# Side-chain changes in a nanobody directed at a SmpA / OmlA family protein

The surface covered by this nanobody was a patchwork of short helical stretches and loops on a SmpA / OmlA family protein from Flavobacteriaceae. It presented acidic side chains, lysines, exposed backbone and a few hydrophobic residues. All structures and effects on binding described here were computational predictions, not measurements.

Target sequence: MKFRILTLILIILTSCINETKFDSEVWNKKGVDWQVTDFREKMVADLIKSDTLIGLNKIELFELIGKPGREFDNKLEYLVREKYEWNVDPEYIKYLWVDLDKNGIVTNCYLEKTR

Starting nanobody sequence: QVQLQESGGGLVQAGGSLRLSCAASERISNFLAIGWFRQGPGKEREFAAAIRMIGGRIYYADSVKGRFTISRDNDKNTVYLQMNSLKPDDTAVYYCAAIGRYKGGSGRDEDDYDYWGQGTQVTVSS

In silico complex, binder last:
């Protein structure tokens, strides 16, 4: 019983996030309401851990994941998910941050979750 | 339909050199990455080298670093693997593979690859 419970807990924990492989066409799908659609949220972990973006310049980056929502001198912000409760307060917002070096080359990317 | 064809395999003595070629049926700039994997006798297929067509980054497995060089010739739609200082442990079927332009991956993970060649045998004798 304890071994079976431990196995069920591991399966539940590993299946809490249904991650998918990155697909540029899905990431850039138009007409998507990110309040109800989780396409980017499901694939962003794969995008980060695979180093897909590392070493790209901005032209190559925008071809792959589109234009950012906000652009700063050395970093770009991409909306990943806005998740709301029915009281219209956000449960969370997730952003992908993309860091650039002085030559505009991607050096790092990471996920930020806010409340 | 994408096709990849490896060539340049064969028998070589330890310490020798070989150059593998991977010819693509379309422009290699249409891919995210092209890489080489190898499968030795009784072993699982493993990563050897990859070149990102986007960004230009090159990756090598530790076991081949310093001895193998990956390069490309866009005009010939071909990626090369120059293999120097070959060892008997380098004996394997070498596979060329490619990742589609709008997919993800660094090029080091076999599961990221969409297209595979048939393989070419490299045998390194002592």
């Amino acid at each position: 019983m304890k071994f079976r419970i431990l196995t069920l807990i591991l399966i539940i924990l590993t299946s809490c996030i249904n991650e998918t492989k990155f697909d540029s066409e899905v990431w850039n799908k138009k007409g998507v309401d990110w309040q109800v659609t989780d396409f980017r949220e499901k694939m962003v972990a794969d995008l980060i851990k695979s180093d897909t973006l590392i070493g790209l310049n901005k032209i190559e980056l925008f071809e792959l994941i589109g234009k950012p929502g906000r652009e700063f001198d050395n970093k770009l912000e991409y909306l990943v998910r806005e998740k709301y409760e029915w009281n219209v307060d956000p449960e969370y917002i997730k952003y992908l941050w993309v860091d650039l070096d002085k030559n505009g080359i991607v050096t790092n990317c990471y996920l930020e979750k806010t409340r | 339909q994408v096709q990849l064809q490896e060539s340049g395999g064969g028998l070589v003595q330890a310490g020798g050199s070989l150059r593998l070629s991977c010819a693509a049926s379309e422009r290699i700039s249409n891919f995210l990455a092209i890489g080489w994997f190898r499968q030795g006798p009784g072993k699982e297929r493993e990563f050897a080298a990859a070149i990102r067509m986007i960004g230009g980054r090159i990756y090598y497995a530790d076991s081949v670093k310093g001895r193998f060089t990956i390069s490309r010739d866009n005009d010939k739609n071909t990626v090369y693997l120059q293999m120097n200082s070959l060892k008997p442990d380098d004996t394997a079927v070498y596979y060329c593979a490619a990742i589609g332009r709008y997919k993800g991956g660094s090029g080091r993970d076999e599961d990221d690859y969409d297209y595979w060649g048939q393989g070419t045998q490299v045998t390194v004798s002592s």

Residues are numbered sequentially along each chain, without an antibody numbering scheme. Initially, the binder's CDR2 loop lay against target Thr52, Ile54, Leu56 and Glu60. CDR3 formed salt bridges to target Lys21, Asp23, Asp51 and Glu63, and hydrogen bonds to Ser24, Ser50 and Thr52. Each design was made from, and compared with, the best one up to that point, termed the parent.

## Glycine 55 to aspartate

The binder bearing glycine 55 to aspartate was predicted to underperform the parent. The backbone of this CDR2 glycine had hydrogen-bonded to target Glu60, whereas the variant gave no reliable pose. A side chain may have crowded this close approach or disturbed the loop's shape. Glycine was retained.

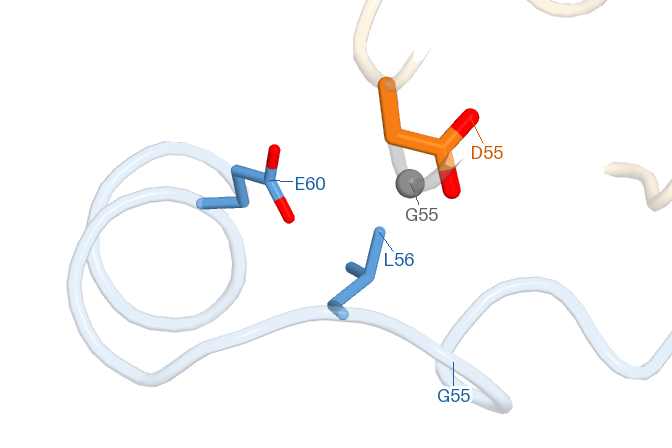
Glycine 55 to aspartate beside target Gly55, Leu56 and Glu60, with the old side chain gray, the new one orange and target residues blue. Dashes in these pictures mark polar contacts in a single prediction; only those that persist from model to model count as bonds in the text.

## Aspartate 112 to tyrosine

As a variant of the parent, aspartate 112 to tyrosine was a stronger predicted binder. The CDR3 aspartate had formed a salt bridge with target Lys21. Tyrosine instead packed against Lys21, Asp46 and Ser50 and hydrogen-bonded to Asp46. A broad ring with a polar tip apparently offered more than an exposed ion pair, and this design became the parent.

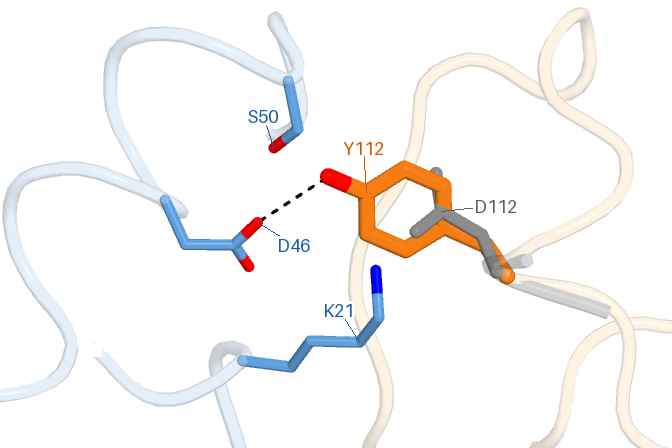
Aspartate 112 to tyrosine, with target Lys21, Asp46 and Ser50.

## Glycine 105 to tyrosine

With glycine 105 to tyrosine, the modelled hold on the target loosened sharply. Gly105 in CDR3 had made a backbone hydrogen bond to target Thr52, and the variant could not be placed with confidence. The main chain probably lay too near the target to admit a side chain. The change was discarded.

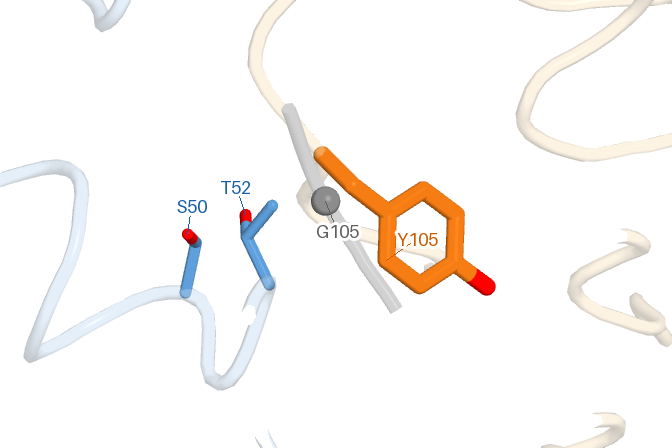
Glycine 105 to tyrosine, with target Ser50 and Thr52.

## Tyrosine 102 to phenylalanine and glycine 105 to alanine

With tyrosine 102 to phenylalanine and glycine 105 to alanine together, the complex was expected to be much less stable. Tyr102 in CDR3 had shared a backbone hydrogen bond with target Ser24 and packed against Ser24 and Glu25. No dependable pose emerged, so removal of its hydroxyl could not be separated from addition of a methyl at position 105. Neither change was kept.

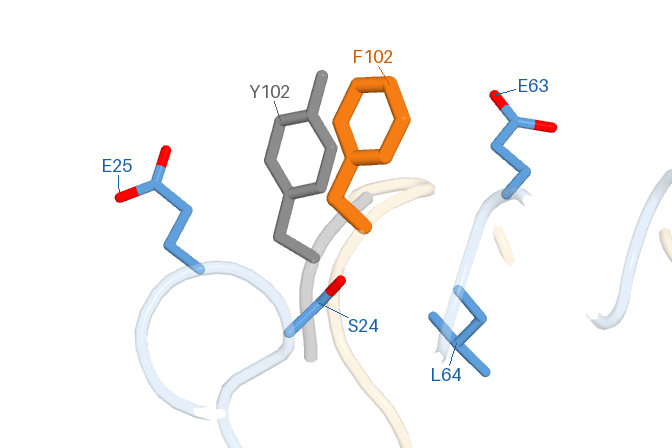
Tyrosine 102 to phenylalanine, with target Ser24, Glu25, Glu63 and Leu64.

## Isoleucine 54 to methionine and aspartate 111 to asparagine

The binder bearing isoleucine 54 to methionine and aspartate 111 to asparagine outperformed the parent in the prediction. In CDR2, isoleucine had packed on target Leu56 and Glu60, while the longer, flexible methionine reached Glu60 and Leu64. In CDR3, Asp111 had only grazed target Lys21, whereas Asn111 engaged it through a backbone hydrogen bond. Binder Tyr102 also shifted from target Glu25 to Glu63, gaining packing and a hydrogen bond there. Both changes were carried forward, although their separate contributions were unknown.

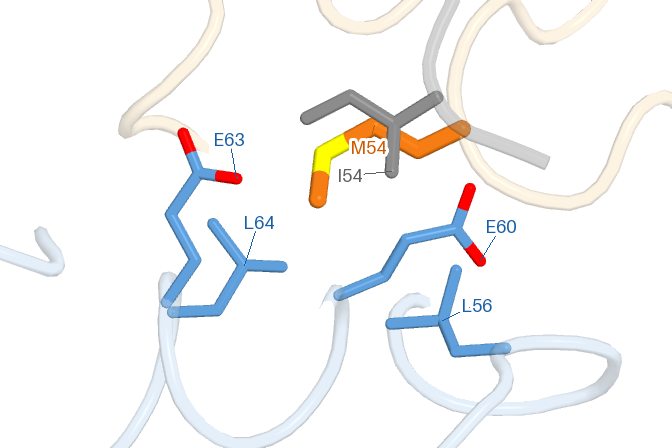
Isoleucine 54 to methionine, with target Leu56, Glu60, Glu63 and Leu64.

## Glycine 104 to threonine

Glycine 104 to threonine gave a far weaker predicted binder than the parent. This CDR3 glycine had only brushed target Phe22 and Thr52, and the variant's pose was uncertain. Such faint contacts did not explain the loss; the branched threonine may have lacked room or distorted the loop. Glycine stayed.

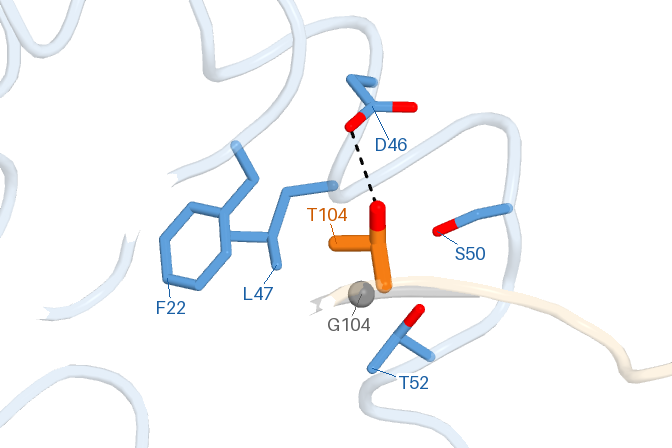
Glycine 104 to threonine, with target Phe22, Asp46, Leu47, Ser50 and Thr52.

## Glycine 105 to leucine

With glycine 105 to leucine, the computed grip on the target slackened greatly. As with tyrosine, no credible pose replaced the one in which glycine bonded to target Thr52. Aromatic and aliphatic side chains thus fared alike, suggesting a constraint of space or backbone geometry. The parent stood.

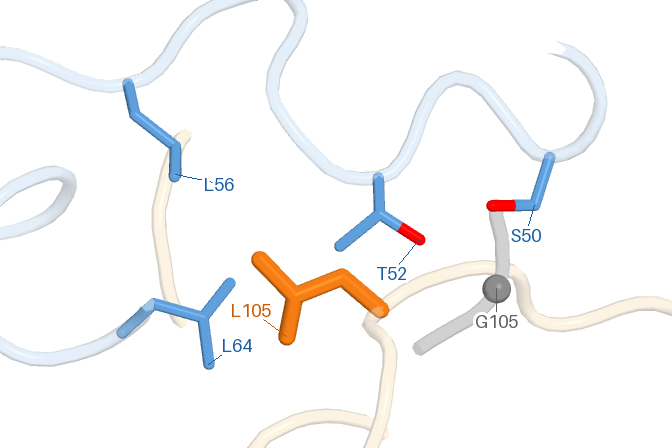
Glycine 105 to leucine, with target Ser50, Thr52, Leu56 and Leu64.

## Glycine 55 to serine and serine 106 to glycine

Given glycine 55 to serine and serine 106 to glycine, the complex was predicted to be far less stable. Binder Ser55 packed on the target's Gly55 but lacked the backbone bond to Glu60. In CDR3, Ser106 had shared a backbone hydrogen bond with target Ser50, while Gly106 made no lasting contact. Binder Met54 also lost target Leu64, and a new bond from binder Arg52 to the backbone of target Asp51 apparently did not compensate. Either change could have been responsible, and both were dropped.

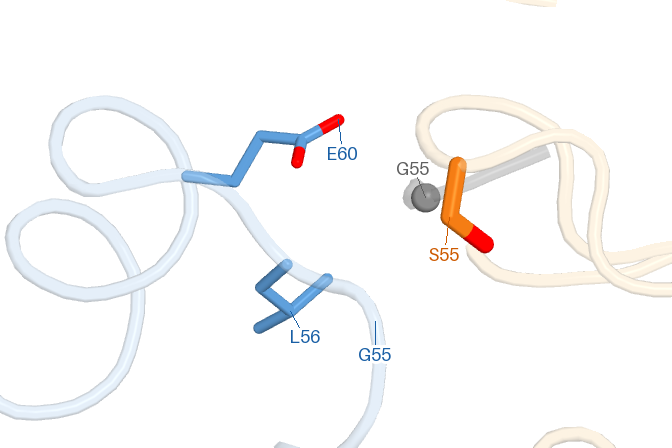
Glycine 55 to serine, with target Gly55, Leu56 and Glu60.

## Tyrosine 102 to asparagine

The binder bearing tyrosine 102 to asparagine was predicted to perform much like the parent. Asparagine preserved the backbone bond to target Ser24. It gave up the ring's contacts with Ser24 and Glu63 but packed against and hydrogen-bonded to Glu25, while binder Met54 picked up Glu63. One polar arrangement seemed to substitute for another, and the parent kept its tyrosine.

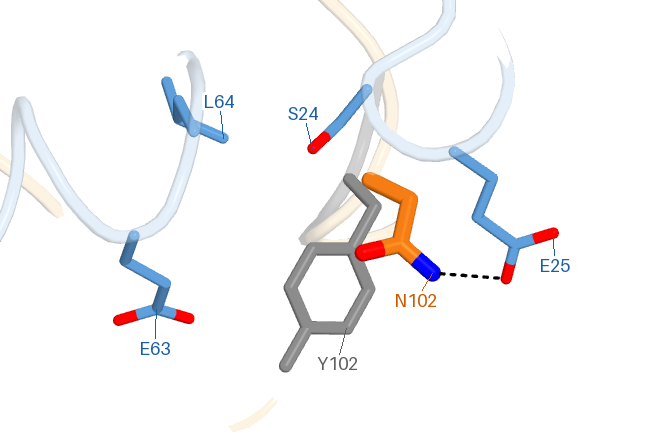
Tyrosine 102 to asparagine, with target Ser24, Glu25, Glu63 and Leu64.

## Glycine 55 to lysine

Glycine 55 to lysine made a much weaker binder in the model. Although lysine might in principle have paired with target Glu60, the variant found no convincing pose. Since both charges had now fared poorly, glycine's small size or backbone freedom seemed more relevant than electrostatics. The change was rejected.

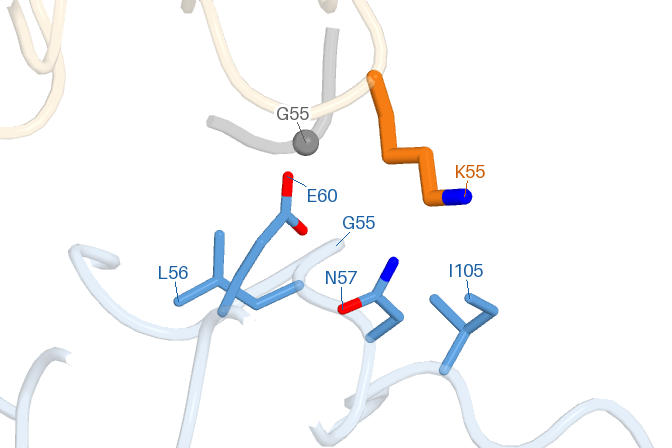
Glycine 55 to lysine, laid onto the earlier design's pose, with target Gly55, Leu56, Asn57, Glu60 and Ile105.

## Methionine 54 to leucine and tyrosine 112 to serine

With methionine 54 to leucine and tyrosine 112 to serine, the predicted hold loosened considerably. Leucine packed on target Leu56 and Glu60, as isoleucine had, and no longer reached Leu64. Serine scarcely met target Lys21 and lost the packing and hydrogen bond to Asp46. Both shorter side chains surrendered contacts, so the loss could not be assigned to one. Neither was adopted.

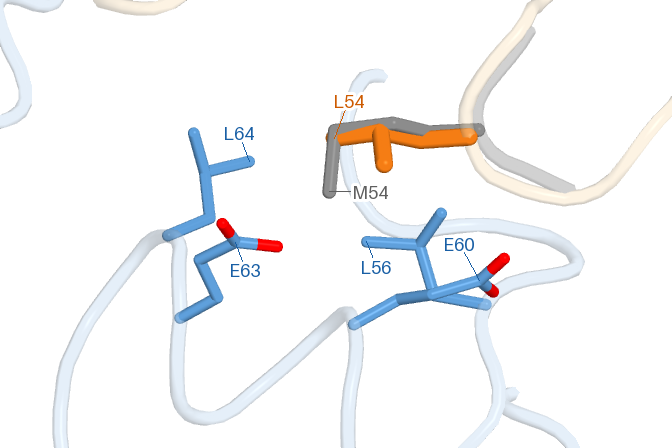
Methionine 54 to leucine, with target Leu56, Glu60, Glu63 and Leu64.

## Serine 106 to leucine

Once the binder acquired serine 106 to leucine, the modelled complex was much less stable. Leucine packed against target Ser50, but the backbone hydrogen bond to that residue disappeared. A bulky hydrophobic group was plausibly ill suited to this polar stretch of the target. Serine remained.

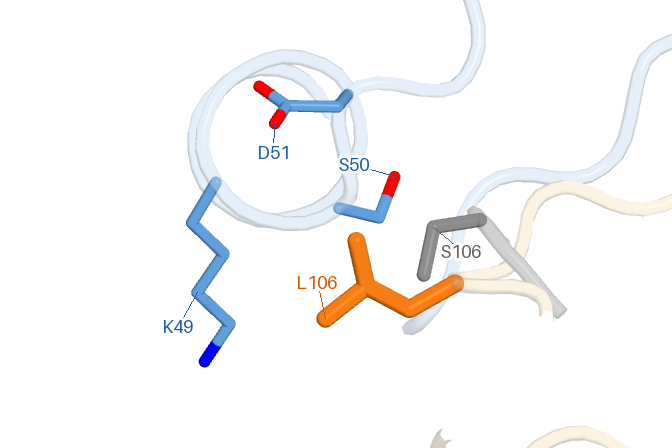
Serine 106 to leucine, with target Lys49, Ser50 and Asp51.

## Lysine 103 to serine and serine 106 to tyrosine

The binder bearing lysine 103 to serine and serine 106 to tyrosine was predicted to fall far short of the parent. The first change removed the CDR3 lysine that had paired with target Asp23, and the second put a large ring where serine had bonded to target Ser50. With no trustworthy pose, their effects could not be disentangled. The parent was unchanged.

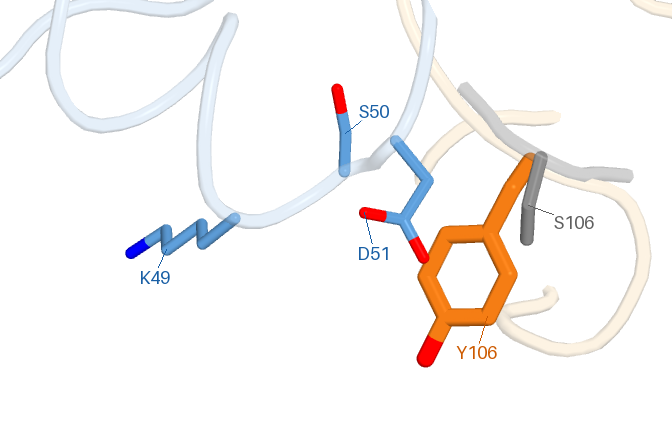
Serine 106 to tyrosine, with target Lys49, Ser50 and Asp51.

## Leucine 32 to tyrosine

As a variant of the parent, leucine 32 to tyrosine was computed to bind more strongly. The CDR1 leucine had made no consistent contact, whereas tyrosine packed on target Thr52 and hydrogen-bonded to its backbone, probably owing to its longer reach and hydroxyl. Binder Arg52 gained a bond to the backbone of target Ile54. The bond between binder Ser106 and target Ser50 was lost, suggesting that it was not indispensable. This design became the parent.

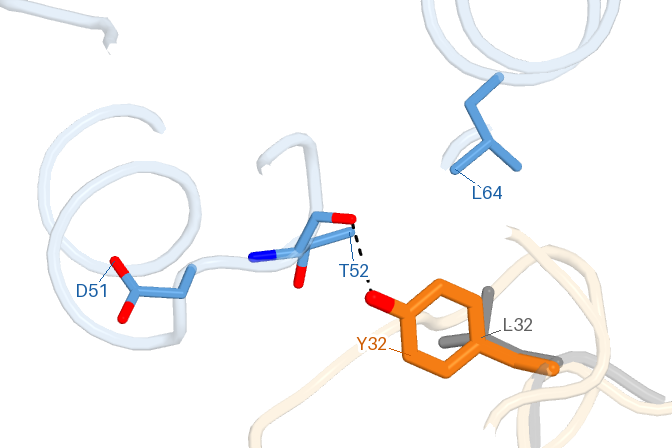
Leucine 32 to tyrosine, with target Asp51, Thr52 and Leu64.

## Tyrosine 32 to arginine and glycine 105 to serine

With tyrosine 32 to arginine and glycine 105 to serine, the predicted hold weakened markedly. Both original residues had bonded to target Thr52, and the variant had no well-defined pose. The result agreed with earlier losses at position 105, though arginine was not tested alone. Both changes were set aside.

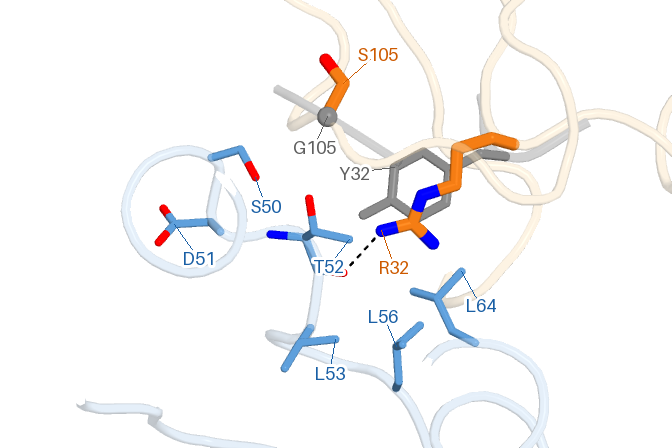
Tyrosine 32 to arginine and glycine 105 to serine, with target Ser50, Asp51, Thr52, Leu53, Leu56 and Leu64.

## Glycine 55 to asparagine and glycine 105 to leucine

Combining glycine 55 to asparagine with glycine 105 to leucine was expected to leave the complex far less stable. The glycines had made backbone bonds to target Glu60 and Thr52, respectively, and the variant could not be reliably positioned. Leucine at 105 had already been damaging alone, so little could be inferred about the asparagine. The parent was retained.

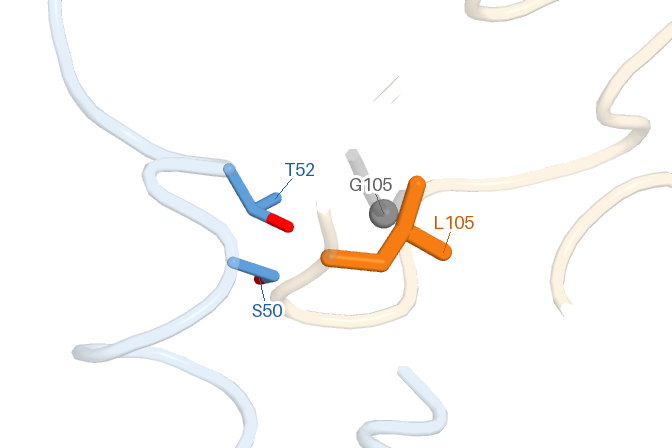
Glycine 105 to leucine, laid onto the earlier design's pose, with target Ser50 and Thr52.

## The resulting design and the target's preferences

The best design carried leucine 32 to tyrosine, isoleucine 54 to methionine, aspartate 111 to asparagine and aspartate 112 to tyrosine. It was predicted to bind far better than the starting nanobody, with a confidently modelled interface.

Final sequence: QVQLQESGGGLVQAGGSLRLSCAASERISNFYAIGWFRQGPGKEREFAAAIRMMGGRIYYADSVKGRFTISRDNDKNTVYLQMNSLKPDDTAVYYCAAIGRYKGGSGRDENYYDYWGQGTQVTVSS

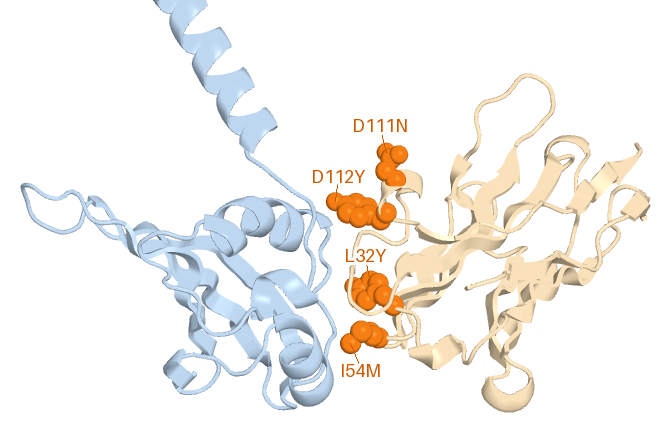
The final complex, with the target pale blue, the binder pale orange and side chains that differ from the start as orange spheres.

The predictions favored tyrosines that both packed and hydrogen-bonded, at binder position 32 against target Thr52 and at 112 against Lys21, Asp46 and Ser50. Met54, reaching target Leu64, and Asn111, bonding to Lys21, were favored as a pair. Position 102 accepted tyrosine or asparagine, each keeping the backbone bond to target Ser24. Binder Arg101 and Lys103 paired with target Glu63 and Asp23, Arg52 bonded to the backbone of target Thr52 and Ile54, and Arg57 packed on Ile54, although none was tested alone.

Above all, the predictions favored leaving glycine at binder positions 55, 104 and 105, and a small serine at 106. Every design that altered one of these scored below its parent, so the changes to avoid were those adding bulk where the binder's backbone ran close to the target.